# Interface mutations in a nanobody against a Pseudonocardia sigma-70-like protein

The nanobody covered a largely helical surface of a sigma-70-like protein from Pseudonocardia, where leucines and aromatic side chains lay among charged residues. All structures and binding effects described here were predicted computationally, and none is an experimental finding.

Target sequence: MVPGARELAGLLRGIRGGDLDALRRLYDATGALVFGTLFTALQDQDRATEATERCFLWLWRTAPSVDSGHPCALTFLLRAVRRELADPPPEP

Starting nanobody: DVQLVESGGGLVQAGGSLRLSCAASGFTFRYAAMYWGRQAPGKGREWVSDIDPDTGDTYYASSVKGRFTISRDNAKNTLYLQMNNLKPEDTALYYCVKSFIRDGQLLQVWGQGTQVTVSS

This is the structural model for those sequences.
Amino acid sequence: MVPGARELAGLLRGIRGGDLDALRRLYDATGALVFGTLFTALQDQDRATEATERCFLWLWRTAPSVDSGHPCALTFLLRAVRRELADPPPEP
Amino acid sequence: DVQLVESGGGLVQAGGSLRLSCAASGFTFRYAAMYWGRQAPGKGREWVSDIDPDTGDTYYASSVKGRFTISRDNAKNTLYLQMNNLKPEDTALYYCVKSFIRDGQLLQVWGQGTQVTVSS
């Protein structure tokens, strides 16, 4: 179940302030959706799991640098998913 | 079990350099989502740097960009942070972090940290 916009905004504010529990709670609320989207595209459980981990690291990294707009946490997660799906596999 | 062991910290004069190492075990290092963080006295934890394990792209907090360089050695399962031109405000406990998804939960594992103290 995905929480409403107000709850998600609160979690994003916590993440911007360095609150790792807010990141965990955001993952609890949205991680299955992120994983499912990545798994559908990647068709590999280990790869989708690792990509999901990187999505939440990306969100953690970028949240403090977001301008004064009111971005939804789902918007950040969508950017992370699109980024993971656009990156080519690393060369050997 | 997952283990992260940081080393390379110490006391250094402003303008000096240190190289931190994070030896990792208990997981597949090659694709791991890992980062360096730090915590200065009386402040919250701050993300410092990470490196994309797929592309090799590097990312830095604005306060350290141009001075710090992250790298990784997959053969040694080790993450590095080269810190140059150190400033007193870089004084902190430095630690590496690995995020995991286990049993449907996002978990953070970090080591004991290594102290960096920069004197003026």

Residues are numbered sequentially along each chain, not by an antibody scheme. Each step was made on, and compared with, the baseline, meaning the best design up to that point.

## Step 1: L106->I

The predicted effect of L106->I on binding was detrimental. In the binder's CDR3, L106 had rested against target L23, Y27 and F56. Isoleucine branches closer to the backbone and may have fitted less well in this background, but the variant could not be placed reliably on the target. Leucine was retained.

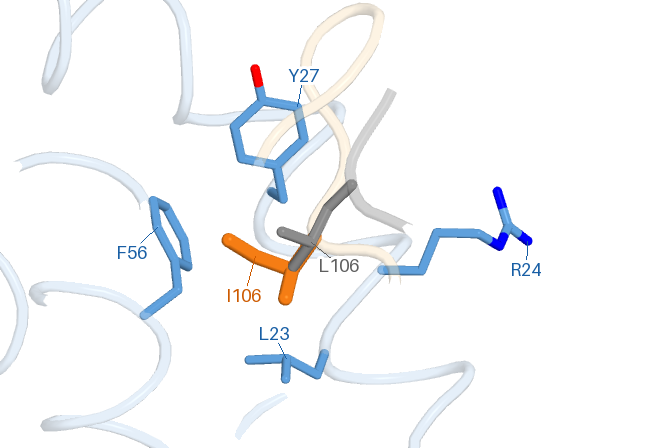
L106->I laid onto the earlier design's pose, with the old side chain in gray, the new one in orange and target L23, R24, Y27 and F56 in blue. Here and below, any dashes link polar atoms that lie close in one sampled model; only those that persist from model to model count as bonds in the text.

## Step 2: I101->H

When I101->H was introduced, binding was predicted to weaken. I101 in CDR3 had contacted target Y27, T49, T52 and E53, with a backbone hydrogen bond to E53. No dependable complex emerged, possibly because a flat, polar ring substituted poorly for the aliphatic side chain. The baseline stood.

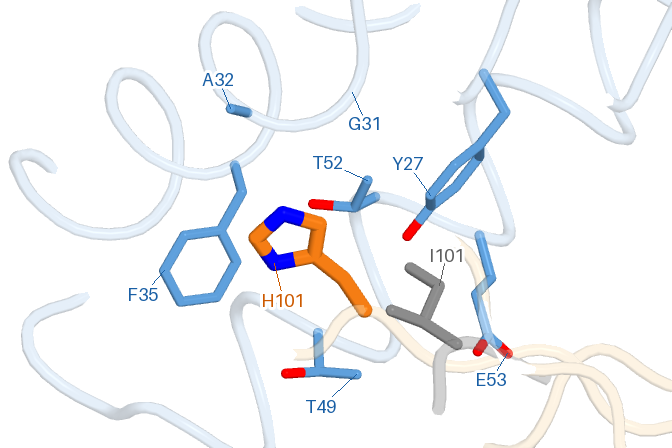
I101->H among target residues including Y27, T49, T52 and E53.

## Step 3: D50->Q + L106->W

The binder was changed by D50->Q + L106->W, and modelled binding was impaired. Glutamine removed the charge with which D50 in CDR2 had paired with target R61, while tryptophan may have crowded target L23, Y27 and F56. The binding mode was uncertain, neither mutation could be blamed separately, and both were dropped.

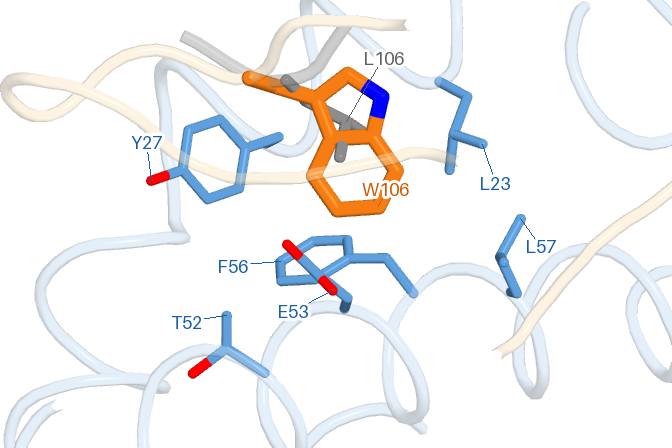
L106->W with nearby target residues, including L23, Y27 and F56.

## Step 4: D54->W

The computed effect of D54->W was neutral. D54 in CDR2 had lain near the like-charged target E84 and against target P90, whereas tryptophan met target R83, E84 and P89. Binder D50 also lost its contact with target L57, which may have offset any benefit. The mutation was not kept.

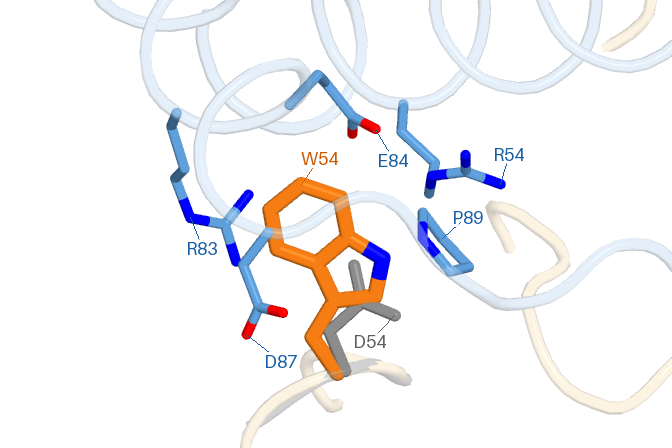
D54->W, with the old binder laid onto the new pose, beside target R54, R83, E84, D87 and P89.

## Step 5: D50->F + I101->G

With D50->F + I101->G in the binder, binding was expected to weaken. Phenylalanine could not form the salt bridge to target R61, and glycine left no side chain to meet target Y27, T49, T52 and E53. Either loss could have mattered, but no trustworthy structure was obtained. The baseline was unchanged.

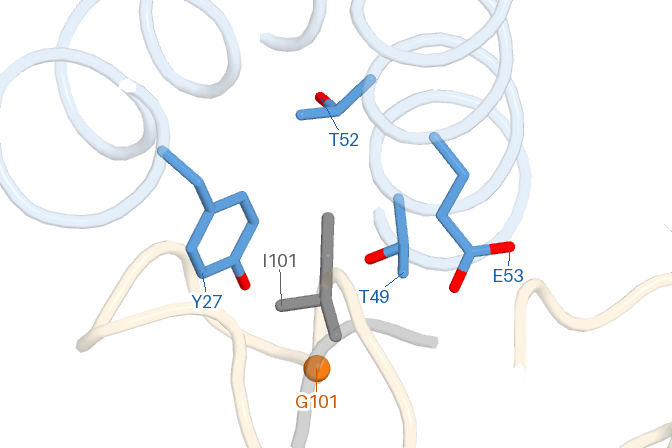
I101->G beside target Y27, T49, T52 and E53.

## Step 6: T55->S

The change T55->S had no net effect on predicted binding. T55 in CDR2 had only grazed target D87, and serine made no persistent contact, so removing a methyl group at this peripheral site apparently cost little. Threonine stayed in the baseline.

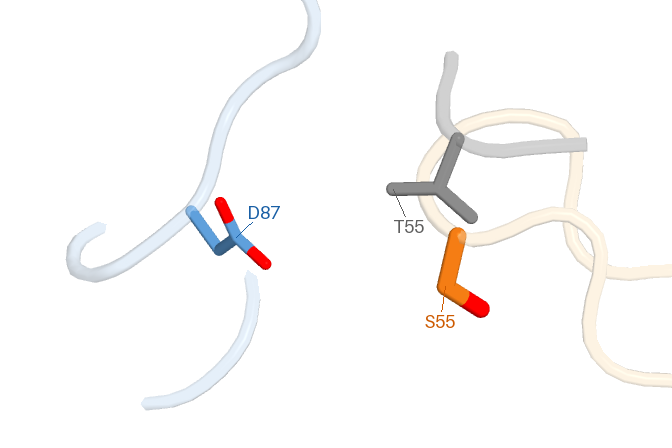
T55->S near target D87.

## Step 7: K98->R + L106->R

The modelled effect of K98->R + L106->R was unfavorable. K98 in CDR3 had formed a salt bridge with target E53, and arginine kept that charge in a different geometry. The second arginine put a charge where binder L106 had met target L23, Y27 and F56, a plausible but unisolated cause. The variant's placement was unresolved, and it was set aside.

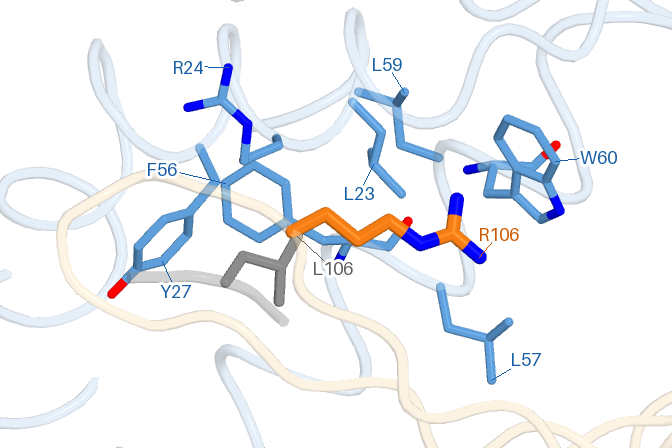
L106->R laid onto the earlier design's pose, with target residues including L23, Y27, F56 and W60.

## Step 8: S99->A

When S99->A was introduced, computed binding weakened. S99 in CDR3 had made only marginal contact with target E53, and the alanine variant gave no reliable complex. The contacts did not explain the loss, and serine was retained.

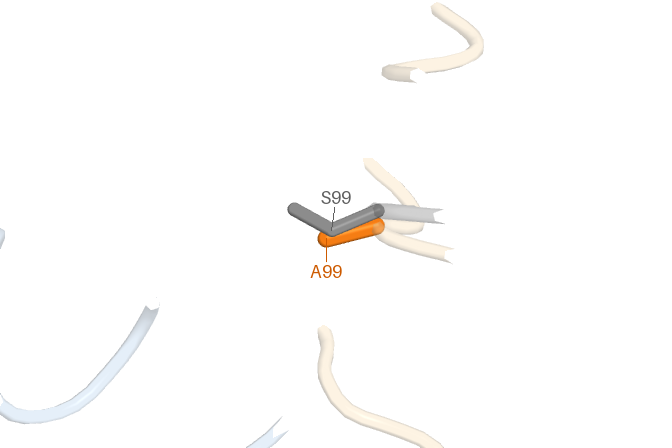
S99->A, with no target residue close enough to be drawn.

## Step 9: S99->F

The binder was changed by S99->F, and a large enhancement of predicted binding followed. Where serine had merely brushed target E53, phenylalanine lay against target L23, F56, L57 and W60. Burial of this hydrophobic patch by a large ring probably accounted for the gain, which came even though binder D54 now approached the like-charged target D87. This variant became the baseline.

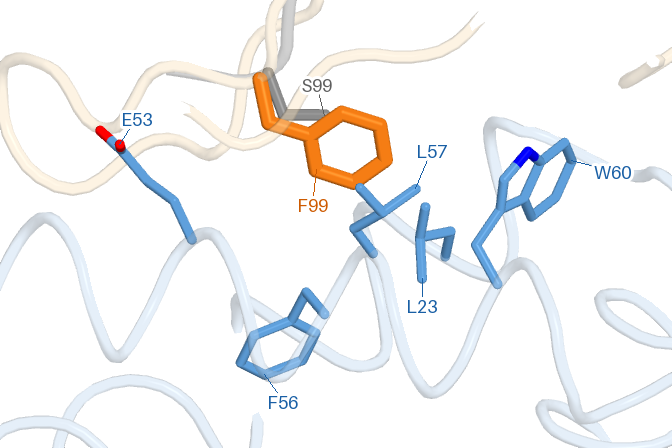
S99->F with target L23, E53, F56, L57 and W60.

## Step 10: D54->F

The predicted effect of D54->F was neutral. The mutation removed the acidic group near target D87 and set a ring against target R54 and P89. As with tryptophan, trading a possible repulsion for aromatic contacts brought no clear advantage, suggesting that this position contributed little. Aspartate remained.

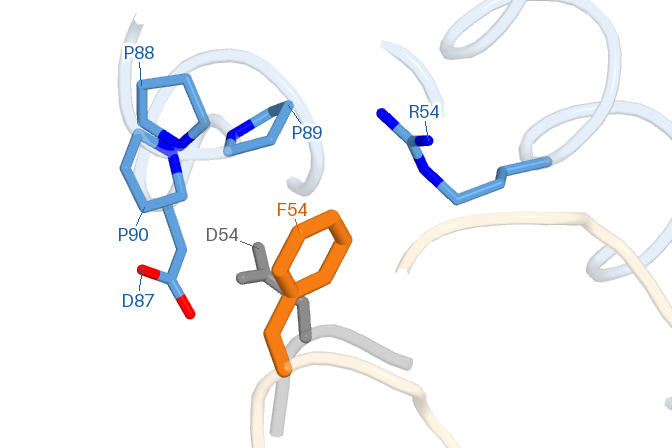
D54->F beside target R54, D87, P88, P89 and P90.

## Step 11: T55->V + L106->I

With T55->V + L106->I introduced, binding was predicted to improve. Binder position 55 stayed peripheral, exchanging a glancing contact with target R83 for one with D87. Binder I106 met the same target residues as leucine had (L23, Y27 and F56), while binder Q108 gained contacts with target L23 and W60.

L106->I alone had been detrimental in the starting design. Binder F99 may have altered how isoleucine fitted, or valine may have supplied the benefit, but no variant separated these possibilities. Both mutations were carried forward.

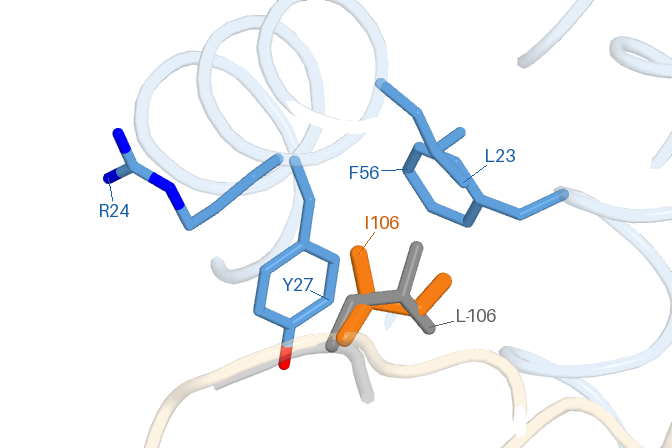
L106->I with target L23, R24, Y27 and F56.

## Step 12: F100->L

The change F100->L was followed by enhanced binding in the prediction. Both residues at this CDR3 position only skimmed target E53, so direct contacts did not account for the gain, although an effect on loop conformation was conceivable. L100 joined the baseline.

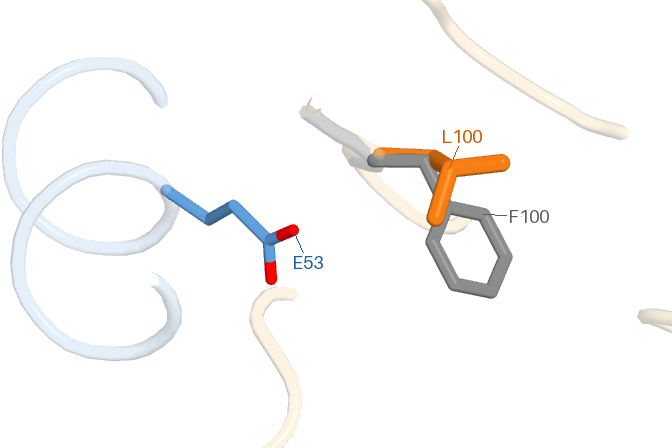
F100->L near target E53.

## Step 13: F99->E

The computed effect of F99->E was strongly detrimental. The ring that had covered target L23, F56, L57 and W60 gave way to a carboxylate, which would be costly to bury on such a nonpolar surface. The variant had no well-defined binding mode and was discarded.

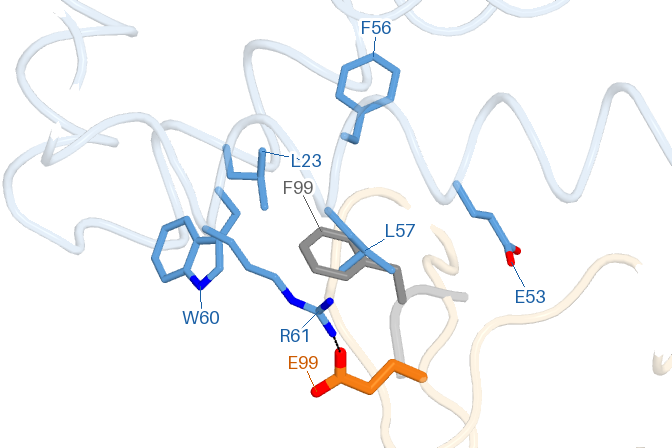
F99->E with target L23, E53, F56, L57, W60 and R61.

## Step 14: F99->I + L100->F

When F99->I + L100->F was introduced, modelled binding weakened greatly. Binder I99 reached target E53 and L57 but not L23, F56 or W60, suggesting that hydrophobicity without the ring's reach was insufficient. Binder F100 stayed marginal to target E53, and binder D54 again neared target D87. Because L100->F undid the preceding gain, the loss could not be assigned to position 99 alone. Neither mutation was kept.

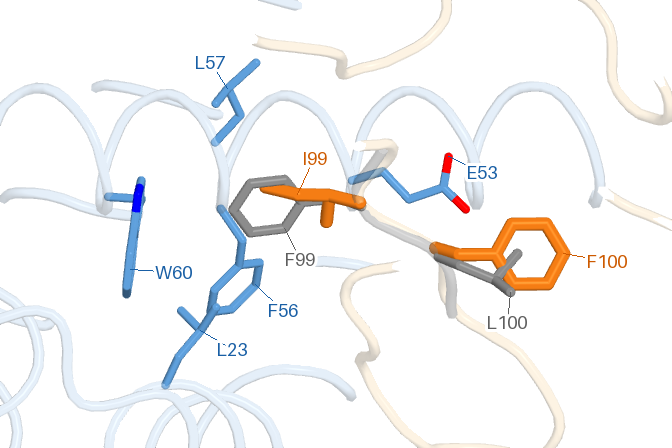
F99->I + L100->F with target L23, E53, F56, L57 and W60.

## Step 15: Y59->T + I101->K

The binder was changed by Y59->T + I101->K, and severe impairment of binding was predicted. Y59 in CDR2 had lain along target R61 and hydrogen-bonded to target R83, a span probably beyond threonine. Lysine brought a charge to where binder I101 had fitted against target Y27, T52 and E53. The complex was too uncertain to distinguish these causes, and the baseline stood.

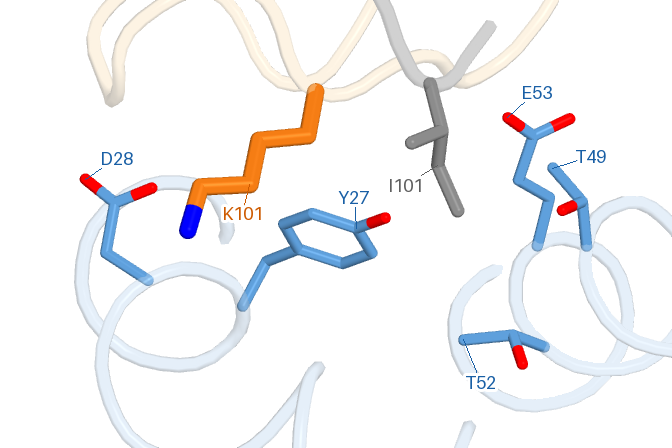
I101->K beside target Y27, D28, T49, T52 and E53.

## Step 16: D50->Y + Y59->E

The modelled effect of D50->Y + Y59->E was strongly unfavorable. Binder Y50 still contacted target L57 and R61, and the salt bridge to R61 passed to binder E59, but the hydrogen bond from position 59 to target R83 disappeared.

Contacts also shifted in CDR1. Binder T28 and Y31 reached target D46 and binder R30 reached target P92, while Y31 left target P90 and binder A33 left target E53 and L57. Relocating the acid apparently did not preserve the original fit, and the pair was rejected.

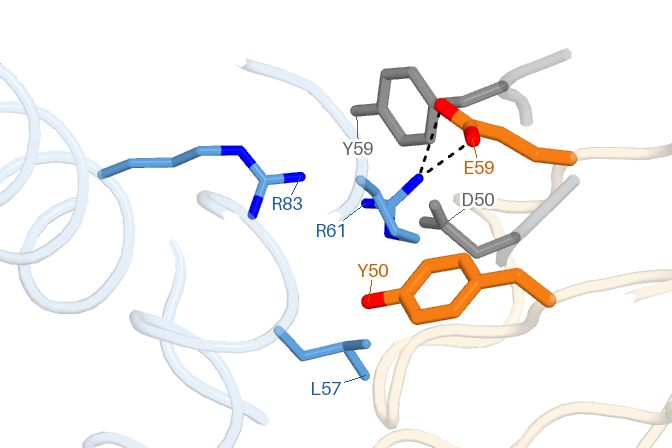
D50->Y + Y59->E with target L57, R61 and R83.

## Step 17: A33->V + Y35->N

With A33->V + Y35->N in the binder, binding was expected to weaken sharply. In CDR1, A33 had sat close against target E53, R54 and L57, while Y35 had contacted target L57 and W60 and hydrogen-bonded to the latter. Valine may have been too bulky or asparagine too short, though no reliable structure was available to tell. Both were dropped.

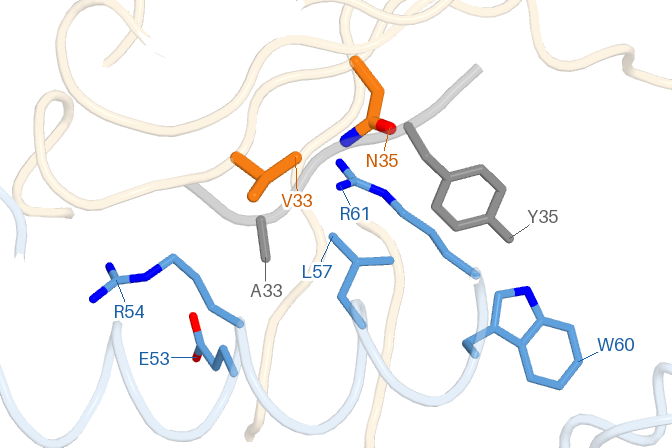
A33->V + Y35->N with target E53, R54, L57, W60 and R61.

## Step 18: Y35->T + P53->V

The change Y35->T + P53->V impaired predicted binding. Binder T35 only grazed target L57 and R61, losing the tyrosine's packing and hydrogen bond with target W60. In CDR2, V53 kept the proline's contact with target R54 and added target P89.

Binder R30 gained target P92, binder Y31 traded target P90 for D46 and R47, and binder A33 lost target E53 and L57. Removal of the tyrosine was a plausible cause, but was not tested alone. The baseline was retained.

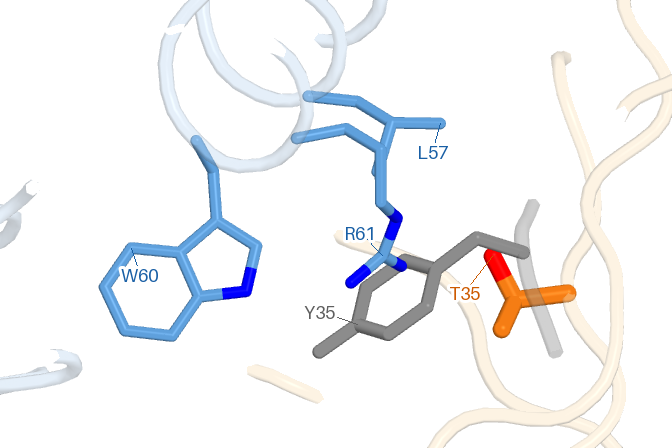
Y35->T beside target L57, W60 and R61.

## Step 19: D50->E + F99->T

The computed effect of D50->E + F99->T was strongly detrimental. Glutamate lengthened the acid that had paired with target R61, and threonine was probably too small and polar to cover target L23, F56, L57 and W60. The variant could not be positioned with confidence and was not kept. The outcome matched those of other variants that replaced binder F99, leaving the effect of D50->E itself unknown.

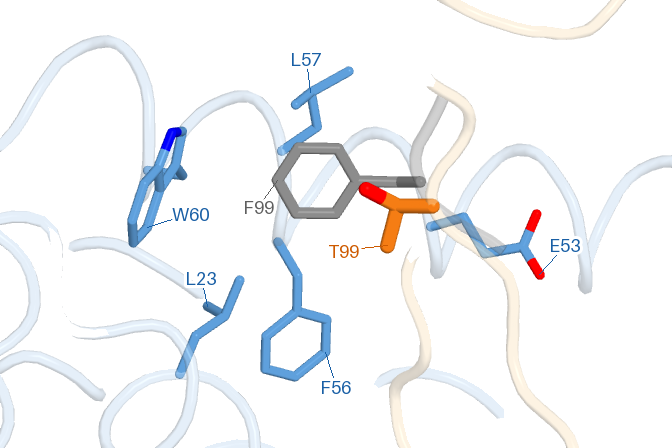
F99->T with target L23, E53, F56, L57 and W60.

## The design with T55->V + S99->F + F100->L + L106->I

The best design was the baseline established in step 12. Its interface was modelled with confidence, and its predicted binding was far better than that of the starting nanobody.

Final nanobody: DVQLVESGGGLVQAGGSLRLSCAASGFTFRYAAMYWGRQAPGKGREWVSDIDPDVGDTYYASSVKGRFTISRDNAKNTLYLQMNNLKPEDTALYYCVKFLIRDGQILQVWGQGTQVTVSS

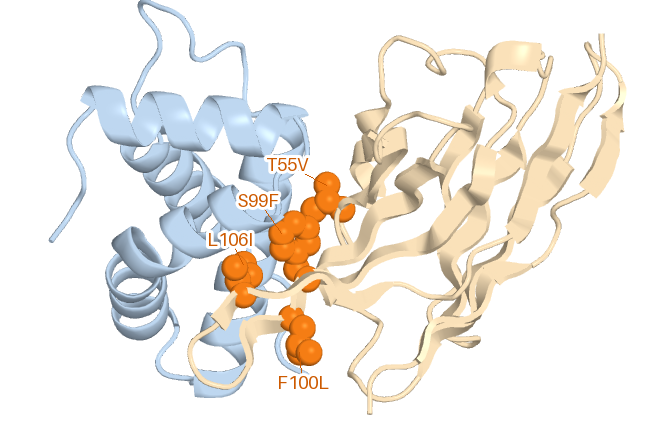
The whole final complex, with the target in pale blue, the binder in pale orange and the side chains from T55->V + S99->F + F100->L + L106->I as orange spheres.

## What the predictions favored against this target

The clearest preference was for a large aromatic side chain at binder position 99, where phenylalanine covered target L23, F56, L57 and W60. Around it, the predictions favored aliphatic residues at binder positions 101 and 106, both against target Y27, with the choice between leucine and isoleucine at 106 possibly depending on context. Binder Y35 and W47 met target W60, binder Q108 and W110 extended the interface to target L20, and the small binder A33 lay against target E53, R54 and L57.

The best design also kept complementary charges, pairing binder D50 with target R61, binder D52 with target R83 and binder K98 with target E53. Binder Y59 hydrogen-bonded to target R83, and binder Y31 to target R54 and P90. None of these was mutated alone, so their individual weights remained uncertain. Binder positions 54 and 55 tolerated the substitutions tried, and leucine was preferred to phenylalanine at 100 despite little direct contact.

The predictions disfavored small or charged residues at binder position 99 and histidine at 101. On the less direct evidence of paired mutations, they also argued against isoleucine at 99, glycine or lysine at 101, tryptophan or arginine at 106, replacing D50, and shortening Y35 or Y59.